# A nanobody against a DUF6922 domain

A phenylalanine on a helix sits at the heart of this site, with hydrophobic, polar and charged neighbours around it. The target is a DUF6922 domain-containing protein from Flavobacteriaceae, and the binder is a nanobody of 125 residues. Every structure and binding outcome here is computed, and none is measured.

Target sequence: MKKTVNILEKIPNYVFWDLDVTKLNIHKDSDVIISRILMFSDFSNYSDNILFLESLYTEETIKRVIIASTERISDEICSLTSKRYNTPIKSKFNKYVYL

Starting nanobody: QVQLVESGGGVVQPGRSLRLSCAASGSTSGIAVIGWYRQAPGKQRELVASIIISEDGTNYADSVKGRFTISRDNSKNTMYLQMNSLKPEDTAVYYCYALELLSGSRSRLRPYFYWGQGTQVTVSS

Folding the sequences together gives this model.
Amino acid sequence: MKKTVNILEKIPNYVFWDLDVTKLNIHKDSDVIISRILMFSDFSNYSDNILFLESLYTEETIKRVIIASTERISDEICSLTSKRYNTPIKSKFNKYVYL
Amino acid sequence: QVQLVESGGGVVQPGRSLRLSCAASGSTSGIAVIGWYRQAPGKQRELVASIIISEDGTNYADSVKGRFTISRDNSKNTMYLQMNSLKPEDTAVYYCYALELLSGSRSRLRPYFYWGQGTQVTVSS
């Protein structure tokens, strides 16, 4: 019997540090998977990460998730994704700082 | 290395059906996702449907849900796209693809895509 590759187990452990990966479903848990991969993205890995997500999810799904996400996705990644999809994506960070 | 060969494209009238096939050969044990993209003239390539191998889960573009069905036959290393109720908007070059996550890096994802040559589907009266 051919061994099936669990794609979520190939994602670096730090992405889902607080979750049991064996309980994640790529179809049903798209919000979590998309948000977490983008949260741990930077300039050096964004191209690989977004191409991987686009192999699993439609552009519309990815846009919906990043726009609605409450995860701490960097302004850098929001900007890159906004340019890629030609869609405004608001910062996930409060621009006002209290001391 | 994985080689992908599409077949089944053609010219059909609106409302008719086509079935696309994608035969895979080579070293397929590392393939995690298989699926179909399409590209119409003047448009960006878009995902049509995909299968996540480990859970046999499917994903469909909204524009094709209920009309298209992706499936596979593991014994033949072949994937299919059944396209029913075809519309002129479905006219495009259809590409099968396979995704491998390259092993050996626990610090970042390393996706590698294999693409077929594409098969033309034309829906017109």
């Amino acid at each position: 019997m051919k061994k099936t590759v669990n794609i979520l187990e190939k994602i670096p452990n730090y992405v889902f540090w607080d979750l049991d990966v064996t309980k994640l479903n790529i179809h049903k848990d798209s919000d979590v998977i998309i948000s977490r991969i983008l949260m741990f993205s930077d300039f050096s890995n964004y191209s690989d990460n977004i191409l991987f997500l686009e192999s699993l999810y439609t552009e519309e799904t990815i846009k919906r998730v990043i726009i609605a996400s409450t995860e701490r996705i960097s302004d850098e990644i929001c900007s890159l994704t906004s340019k890629r999809y030609n869609t405004p994506i608001k910062s996930k960070f409060n621009k006002y700082v209290y001391l | 290395q994985v080689q992908l060969v599409e077949s089944g494209g053609g010219v059909v009238q609106p409302g008719r059906s086509l079935r696309l096939s994608c035969a895979a050969s080579g070293s397929t044990s590392g393939i995690a996702v298989i699926g179909w993209y399409r590209q119409a003239p003047g448009k960006q390539r878009e995902l049509v449907a995909s299968i996540i191998i480990s859970e046999d889960g499917t994903n469909y573009a909204d524009s094709v849900k209920g009309r298209f069905t992706i499936s596979r036959d593991n014994s033949k290393n072949t994937m299919y796209l059944q396209m029913n109720s075809l519309k002129p908007e479905d006219t495009a070059v259809y590409y099968c693809y396979a995704l491998e996550l390259l092993s050996g890096s626990r610090s970042r994802l390393r996706p590698y895509f294999y693409w077929g040559q594409g098969t033309q589907v034309t829906v017109s009266s």

Numbering runs sequentially along each chain, without an antibody scheme. At the start, Leu99, Leu101, Leu109 and Pro111 of the binder's CDR3 loop gather around that phenylalanine, the target's Phe52. All substitutions are in the binder, and each variant is compared with the baseline, the best design so far.

## 1. Ala32Leu

Q: What does Ala32Leu do in CDR1?

A: The variant is predicted to bind more tightly and becomes the baseline. Alanine rests against the target's Ile7, while leucine reaches Val5 as well. Covering more hydrophobic surface probably outweighs the loss of a few contacts elsewhere.

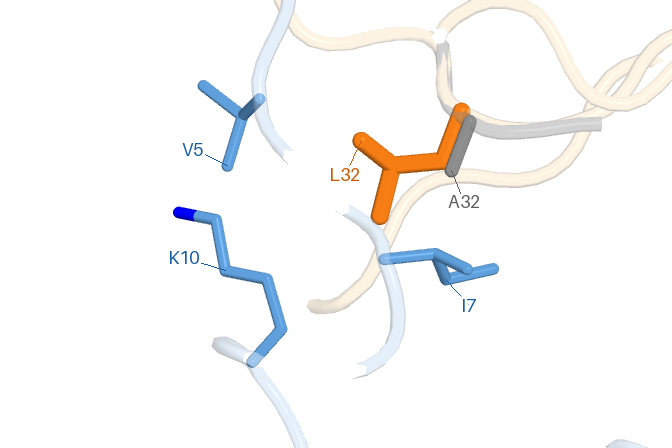
Ala32Leu, with the old side chain in gray, the new in orange, and target Val5, Ile7 and Lys10 in blue. The close-ups each come from a single predicted structure, whose polar contacts are dashed; the text goes by what most predictions agree on, which may be fewer bonds.

## 2. Thr28Ile and Arg108Ser

Q: How does Thr28Ile in CDR1 fare together with Arg108Ser in CDR3?

A: The pair is inferior by the score. Thr28 has no stable contact to lose, whereas Arg108 hydrogen-bonds to the target's Ser44. The variant cannot be placed reliably, and this comparison cannot separate the substitutions.

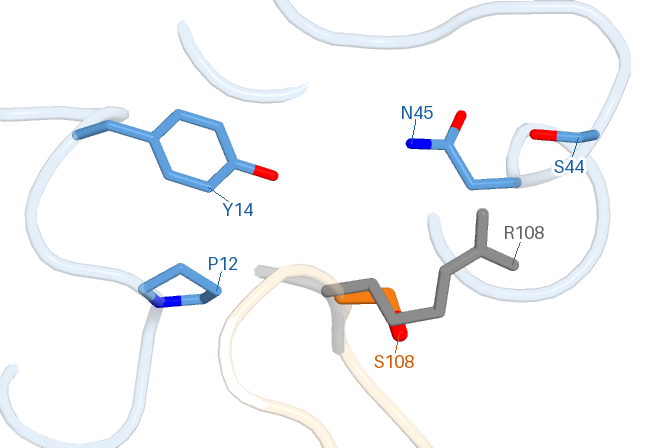
Arg108Ser near target Pro12, Tyr14, Ser44 and Asn45.

## 3. Leu99Gln

Q: What follows from Leu99Gln in CDR3?

A: The nanobody is predicted to bind much more weakly. Leucine lies against the target's Phe52, and with glutamine no dependable pose emerges. A polar amide is presumably a poor replacement beside that nonpolar ring.

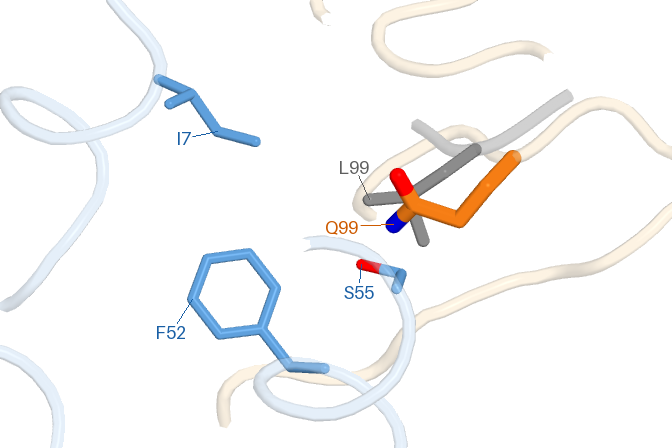
Leu99Gln with target Ile7, Phe52 and Ser55.

## 4. Arg108Ser

Q: And Arg108Ser by itself?

A: It is inferior by the score. The hydrogen bond to the target's Ser44 disappears, and serine only grazes target Pro12. It seems too short to reach arginine's partner.

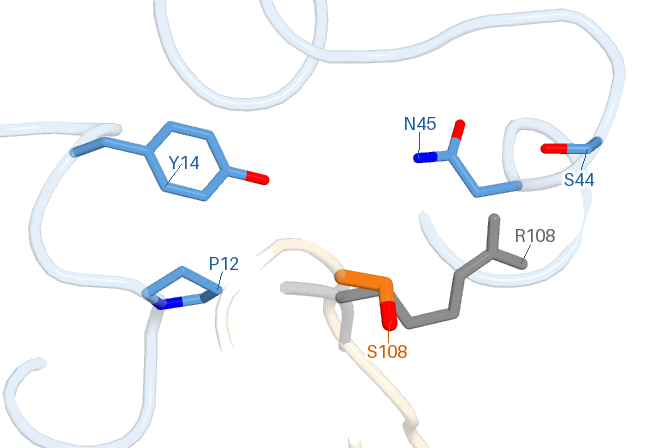
Arg108Ser with target Pro12, Tyr14, Ser44 and Asn45.

## 5. Glu55Val and Ser107Leu

Q: What happens with Glu55Val in CDR2 and Ser107Leu in CDR3?

A: This variant is predicted to bind far more weakly. In the baseline, Glu55 leans on the target's Ile26, and the backbone of Ser107 hydrogen-bonds to target Tyr14. Without a trustworthy new pose, the contacts cannot explain the decline.

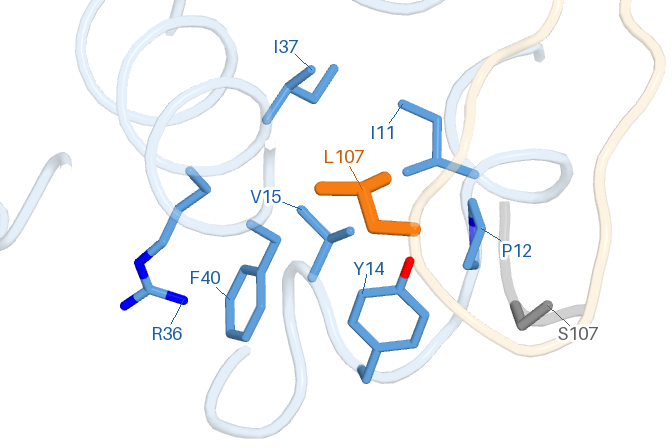
Ser107Leu, with the variant laid onto the earlier pose, near target Pro12, Tyr14, Ile37 and Phe40.

## 6. Ser54Ala and Leu101Ile

Q: What comes of Ser54Ala in CDR2 with Leu101Ile in CDR3?

A: The pair is far superior by the score, and both substitutions are carried forward. Position 54 only skims the target before and after, and isoleucine keeps leucine's contacts with target Lys10 and Phe52.

The visible changes lie elsewhere. Binder Leu32 gains target Lys10, and framework Tyr37 packs against target Leu51 and hydrogen-bonds to Glu54, although binder Ser107 and Leu109 each lose a contact. A better overall fit may be the reason, but neither substitution can be credited alone.

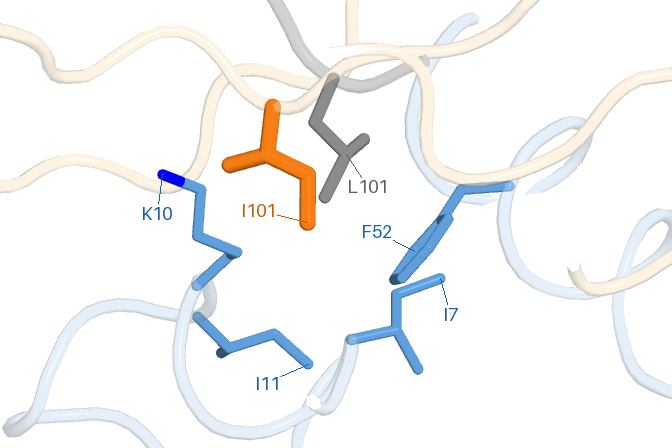
Leu101Ile among target Ile7, Lys10, Ile11 and Phe52.

## 7. Tyr97Phe

Q: How does Tyr97Phe, at the base of CDR3, compare?

A: It is predicted to bind more tightly, and the baseline now includes it. Tyrosine hydrogen-bonds to the target's Ser55, while phenylalanine simply packs there. Burying a hydroxyl means stripping away its water, and this bond may not repay that cost.

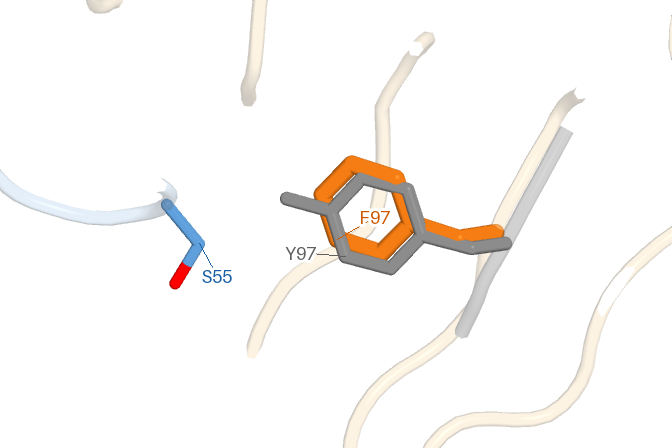
Tyr97Phe beside target Ser55.

## 8. Ile101Thr

Q: What is the effect of Ile101Thr in CDR3?

A: By the score, it is greatly inferior. Threonine makes a hydrogen bond to the backbone of target Lys10 but gives up isoleucine's packing on Lys10 and Phe52. Binder Leu102 picks up the contact with that ring, apparently without compensating. Leucine and isoleucine both pack here, suggesting a need for nonpolar bulk.

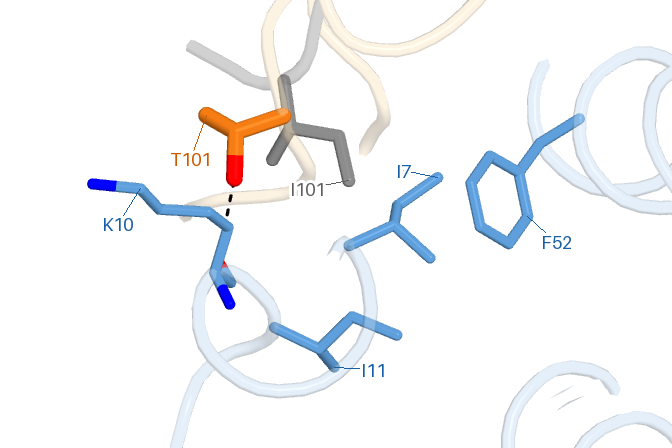
Ile101Thr among target Ile7, Lys10, Ile11 and Phe52.

## 9. Ser105Ala

Q: Where does Ser105Ala in CDR3 leave the design?

A: It is about level by the score, so the baseline stands. Serine only brushes the target's Pro12 and Asn13, and alanine makes no lasting contact. The hydroxyl appears to contribute little.

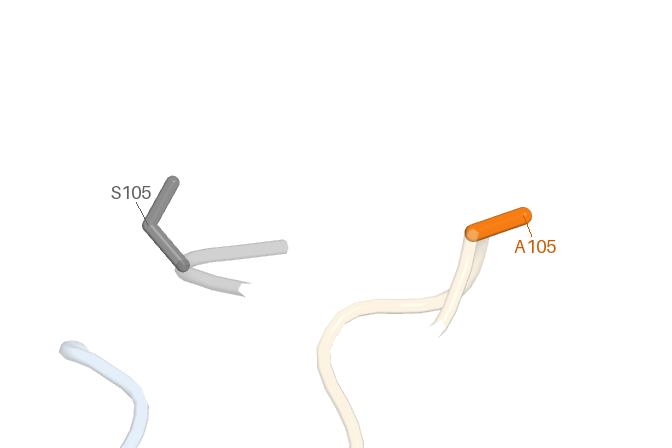
Ser105Ala, with the old binder laid onto the new pose and no target residue near enough to draw.

## 10. Arg108Ser and Phe113Leu

Q: What about Arg108Ser with Phe113Leu, both in CDR3?

A: Together they are predicted to bind much more weakly. In this baseline, Arg108 forms a salt bridge with the target's Asp42 and a hydrogen bond to the backbone of its Phe40, and serine loses both. Leu113 keeps target Leu51 but lets go of Phe52. The pose shifts, taking binder Tyr37 off target Leu51. Either substitution could contribute.

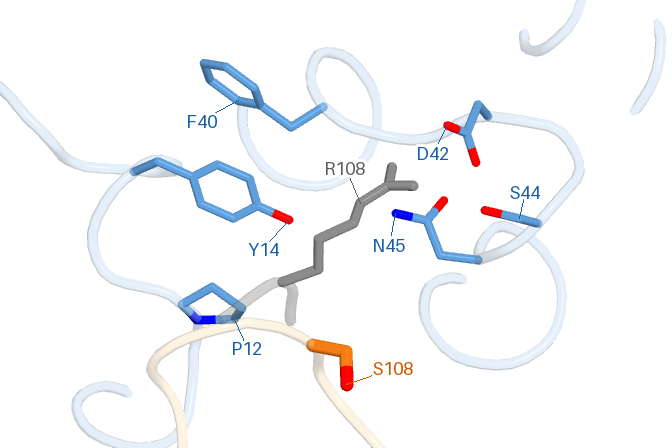
Arg108Ser near target Pro12, Phe40 and Asp42.

## 11. Arg108Ser

Q: What does Arg108Ser do alone on this baseline?

A: The variant is inferior by the score. Serine merely skirts the target's Pro12 and Tyr14, without arginine's bonds to target Phe40 and Asp42. The decline is smaller than in variant 10, which suggests that Phe113Leu adds a cost there.

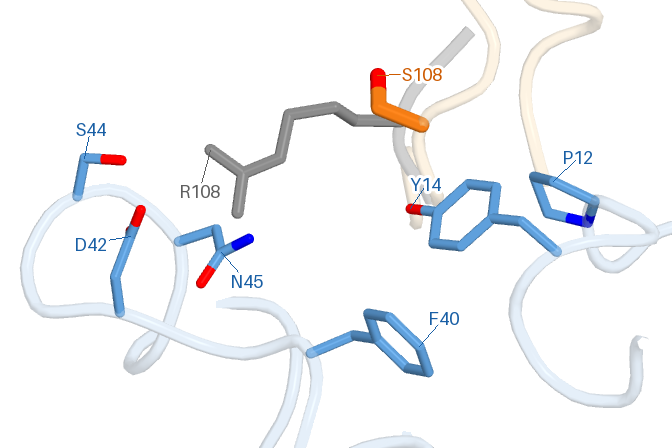
Arg108Ser with target Pro12, Tyr14, Phe40 and Asp42.

## 12. Glu55Phe and Asn59Leu

Q: How do Glu55Phe and Asn59Leu play out in CDR2?

A: The resulting nanobody is predicted to bind far more weakly. Glu55 hydrogen-bonds to and packs against the target's His27, and Asn59 rests on target Tyr57. The variant sits differently, with Phe55 grazing target Trp17 and Leu59 against Asn13. The original polar residues may help position the loop, though their roles are not separated.

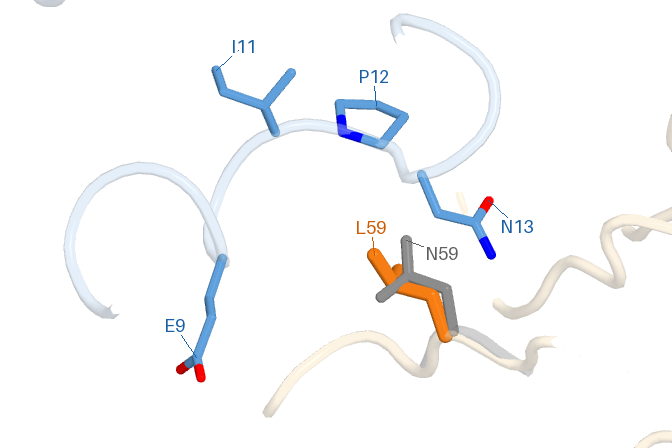
Asn59Leu, with the old binder laid onto the new pose, near target Glu9, Ile11, Pro12 and Asn13.

## 13. Leu32Ile and Ala54Leu

Q: What results from Leu32Ile in CDR1 plus Ala54Leu in CDR2?

A: This combination is inferior by the score. Isoleucine retains the target's Ile7 and Lys10, and Leu54 packs on target Val5, which alanine hardly reaches. Binder Ile52 gains contacts too, but binder Tyr37 and Glu55 lose their hydrogen bonds to target Glu54 and His27, respectively. The added packing may come at the expense of fit elsewhere.

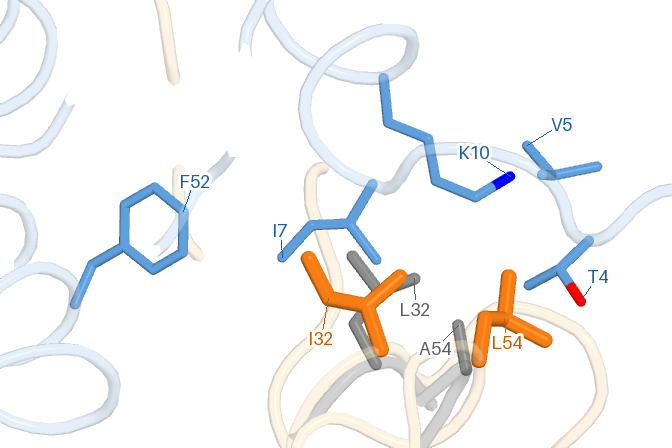
Leu32Ile and Ala54Leu with target Val5, Ile7 and Lys10.

## 14. Val33Ser and Ala54Ile

Q: What do Val33Ser in CDR1 and Ala54Ile in CDR2 bring?

A: They make the design far inferior by the score. Val33 lightly touches the target's Ile7, Ser55 and Leu56, and Ala54 just reaches target Lys3 and Val5. The variant's placement is uncertain, and such faint contacts do not account for so large a drop.

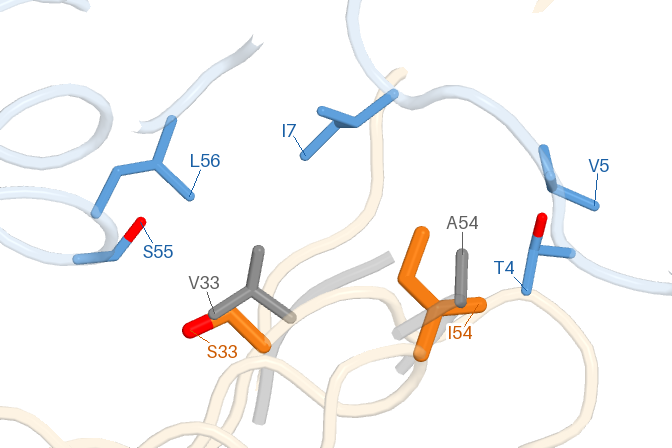
Ala54Ile and Val33Ser near target Val5, Ile7, Ser55 and Leu56.

## 15. Arg108Gly

Q: How does Arg108Gly in CDR3 turn out?

A: It is predicted to bind more weakly. Like serine, glycine only brushes the target's Pro12 and Tyr14 and forfeits the bonds to target Phe40 and Asp42. The shared outcome points to the loss of arginine's reach and charge.

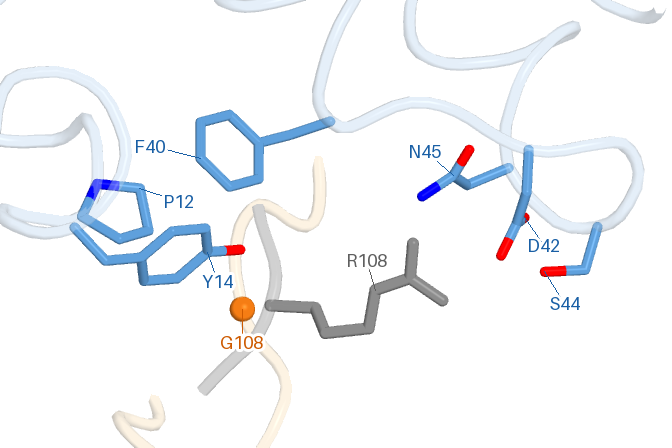
Arg108Gly with target Pro12, Tyr14, Phe40 and Asp42.

## 16. Ser107Gly and Phe113Leu

Q: What happens when Ser107Gly joins Phe113Leu in CDR3?

A: The score ranks this pair as much inferior. Gly107 makes a backbone hydrogen bond to the target's Tyr14, which serine scarcely touches. Leu113, however, loses target Leu51 and Phe52 and only grazes Ser55. As in variant 10, the pose moves and binder Tyr37 leaves target Leu51. That repetition implicates Phe113Leu, although it is never tested alone.

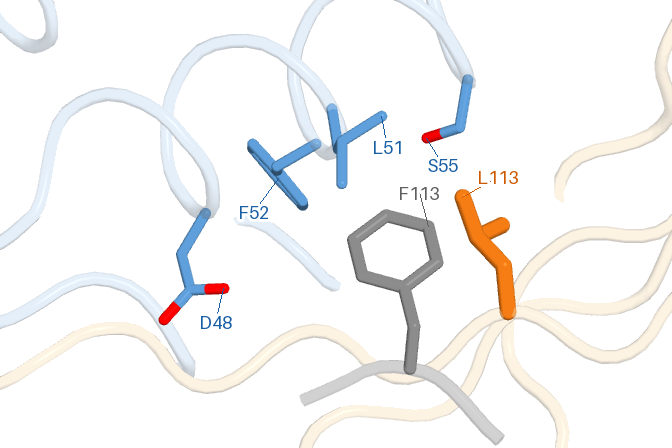
Phe113Leu with target Asp48, Leu51, Phe52 and Ser55.

## 17. Asn59Phe and Arg108Lys

Q: What is the effect of Asn59Phe in CDR2 with Arg108Lys in CDR3?

A: The variant is predicted to bind much more weakly and has no reliable pose. In the baseline, Asn59 contacts the target's Tyr57, and Arg108 engages target Phe40 and Asp42. Lysine keeps the charge but offers fewer hydrogen-bond donors, while phenylalanine adds bulk. Either change might be responsible.

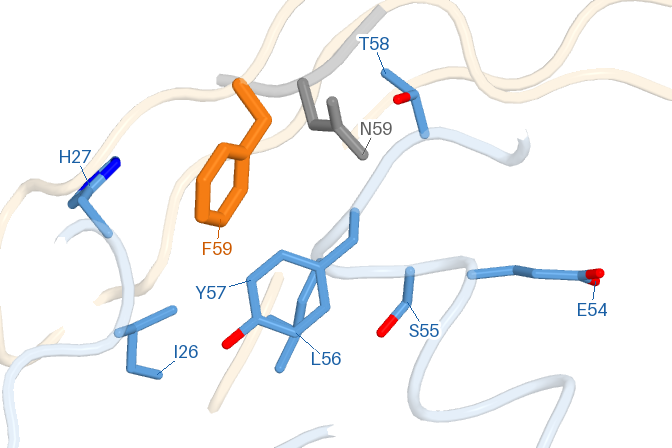
Asn59Phe near target His27, Leu56, Tyr57 and Thr58.

## What this target wants

The best design is variant 7, carrying Ala32Leu, Ser54Ala, Tyr97Phe and Leu101Ile. It is far superior to the start by the score, and its interface is predicted with moderate confidence.

Final nanobody: QVQLVESGGGVVQPGRSLRLSCAASGSTSGILVIGWYRQAPGKQRELVASIIIAEDGTNYADSVKGRFTISRDNSKNTMYLQMNSLKPEDTAVYYCFALEILSGSRSRLRPYFYWGQGTQVTVSS

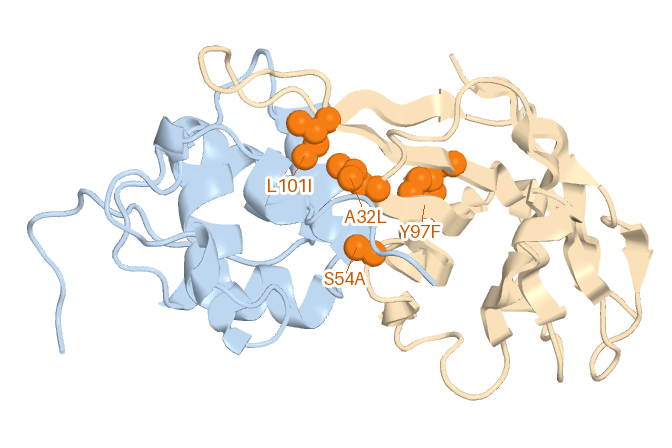
The final complex, with the target in pale blue, the binder in pale orange and the changed side chains as orange spheres.

The predictions favor a nonpolar cluster around the target's Phe52, built from binder Leu99, Ile101, Pro111 and Phe113. Nearby, they favor the binder's Leu32 against target Ile7 and Lys10, and its Phe97 against target Ser55. Binder Leu109 covers target Ile11, Pro12 and Ile37, and framework Tyr37 holds target Leu51 and Glu54, though neither binder residue is varied.

Among the polar contacts, the predictions favor a long, positively charged arginine at binder position 108, reaching target Asp42 and the Phe40 backbone. Position 105 accepts serine or alanine.

They disfavor polar side chains at binder positions 99 and 101, and short ones at 108. With less certainty, since the evidence comes from paired substitutions, they also argue against losing the ring at 113, enlarging 54, or making 55 and 59 hydrophobic.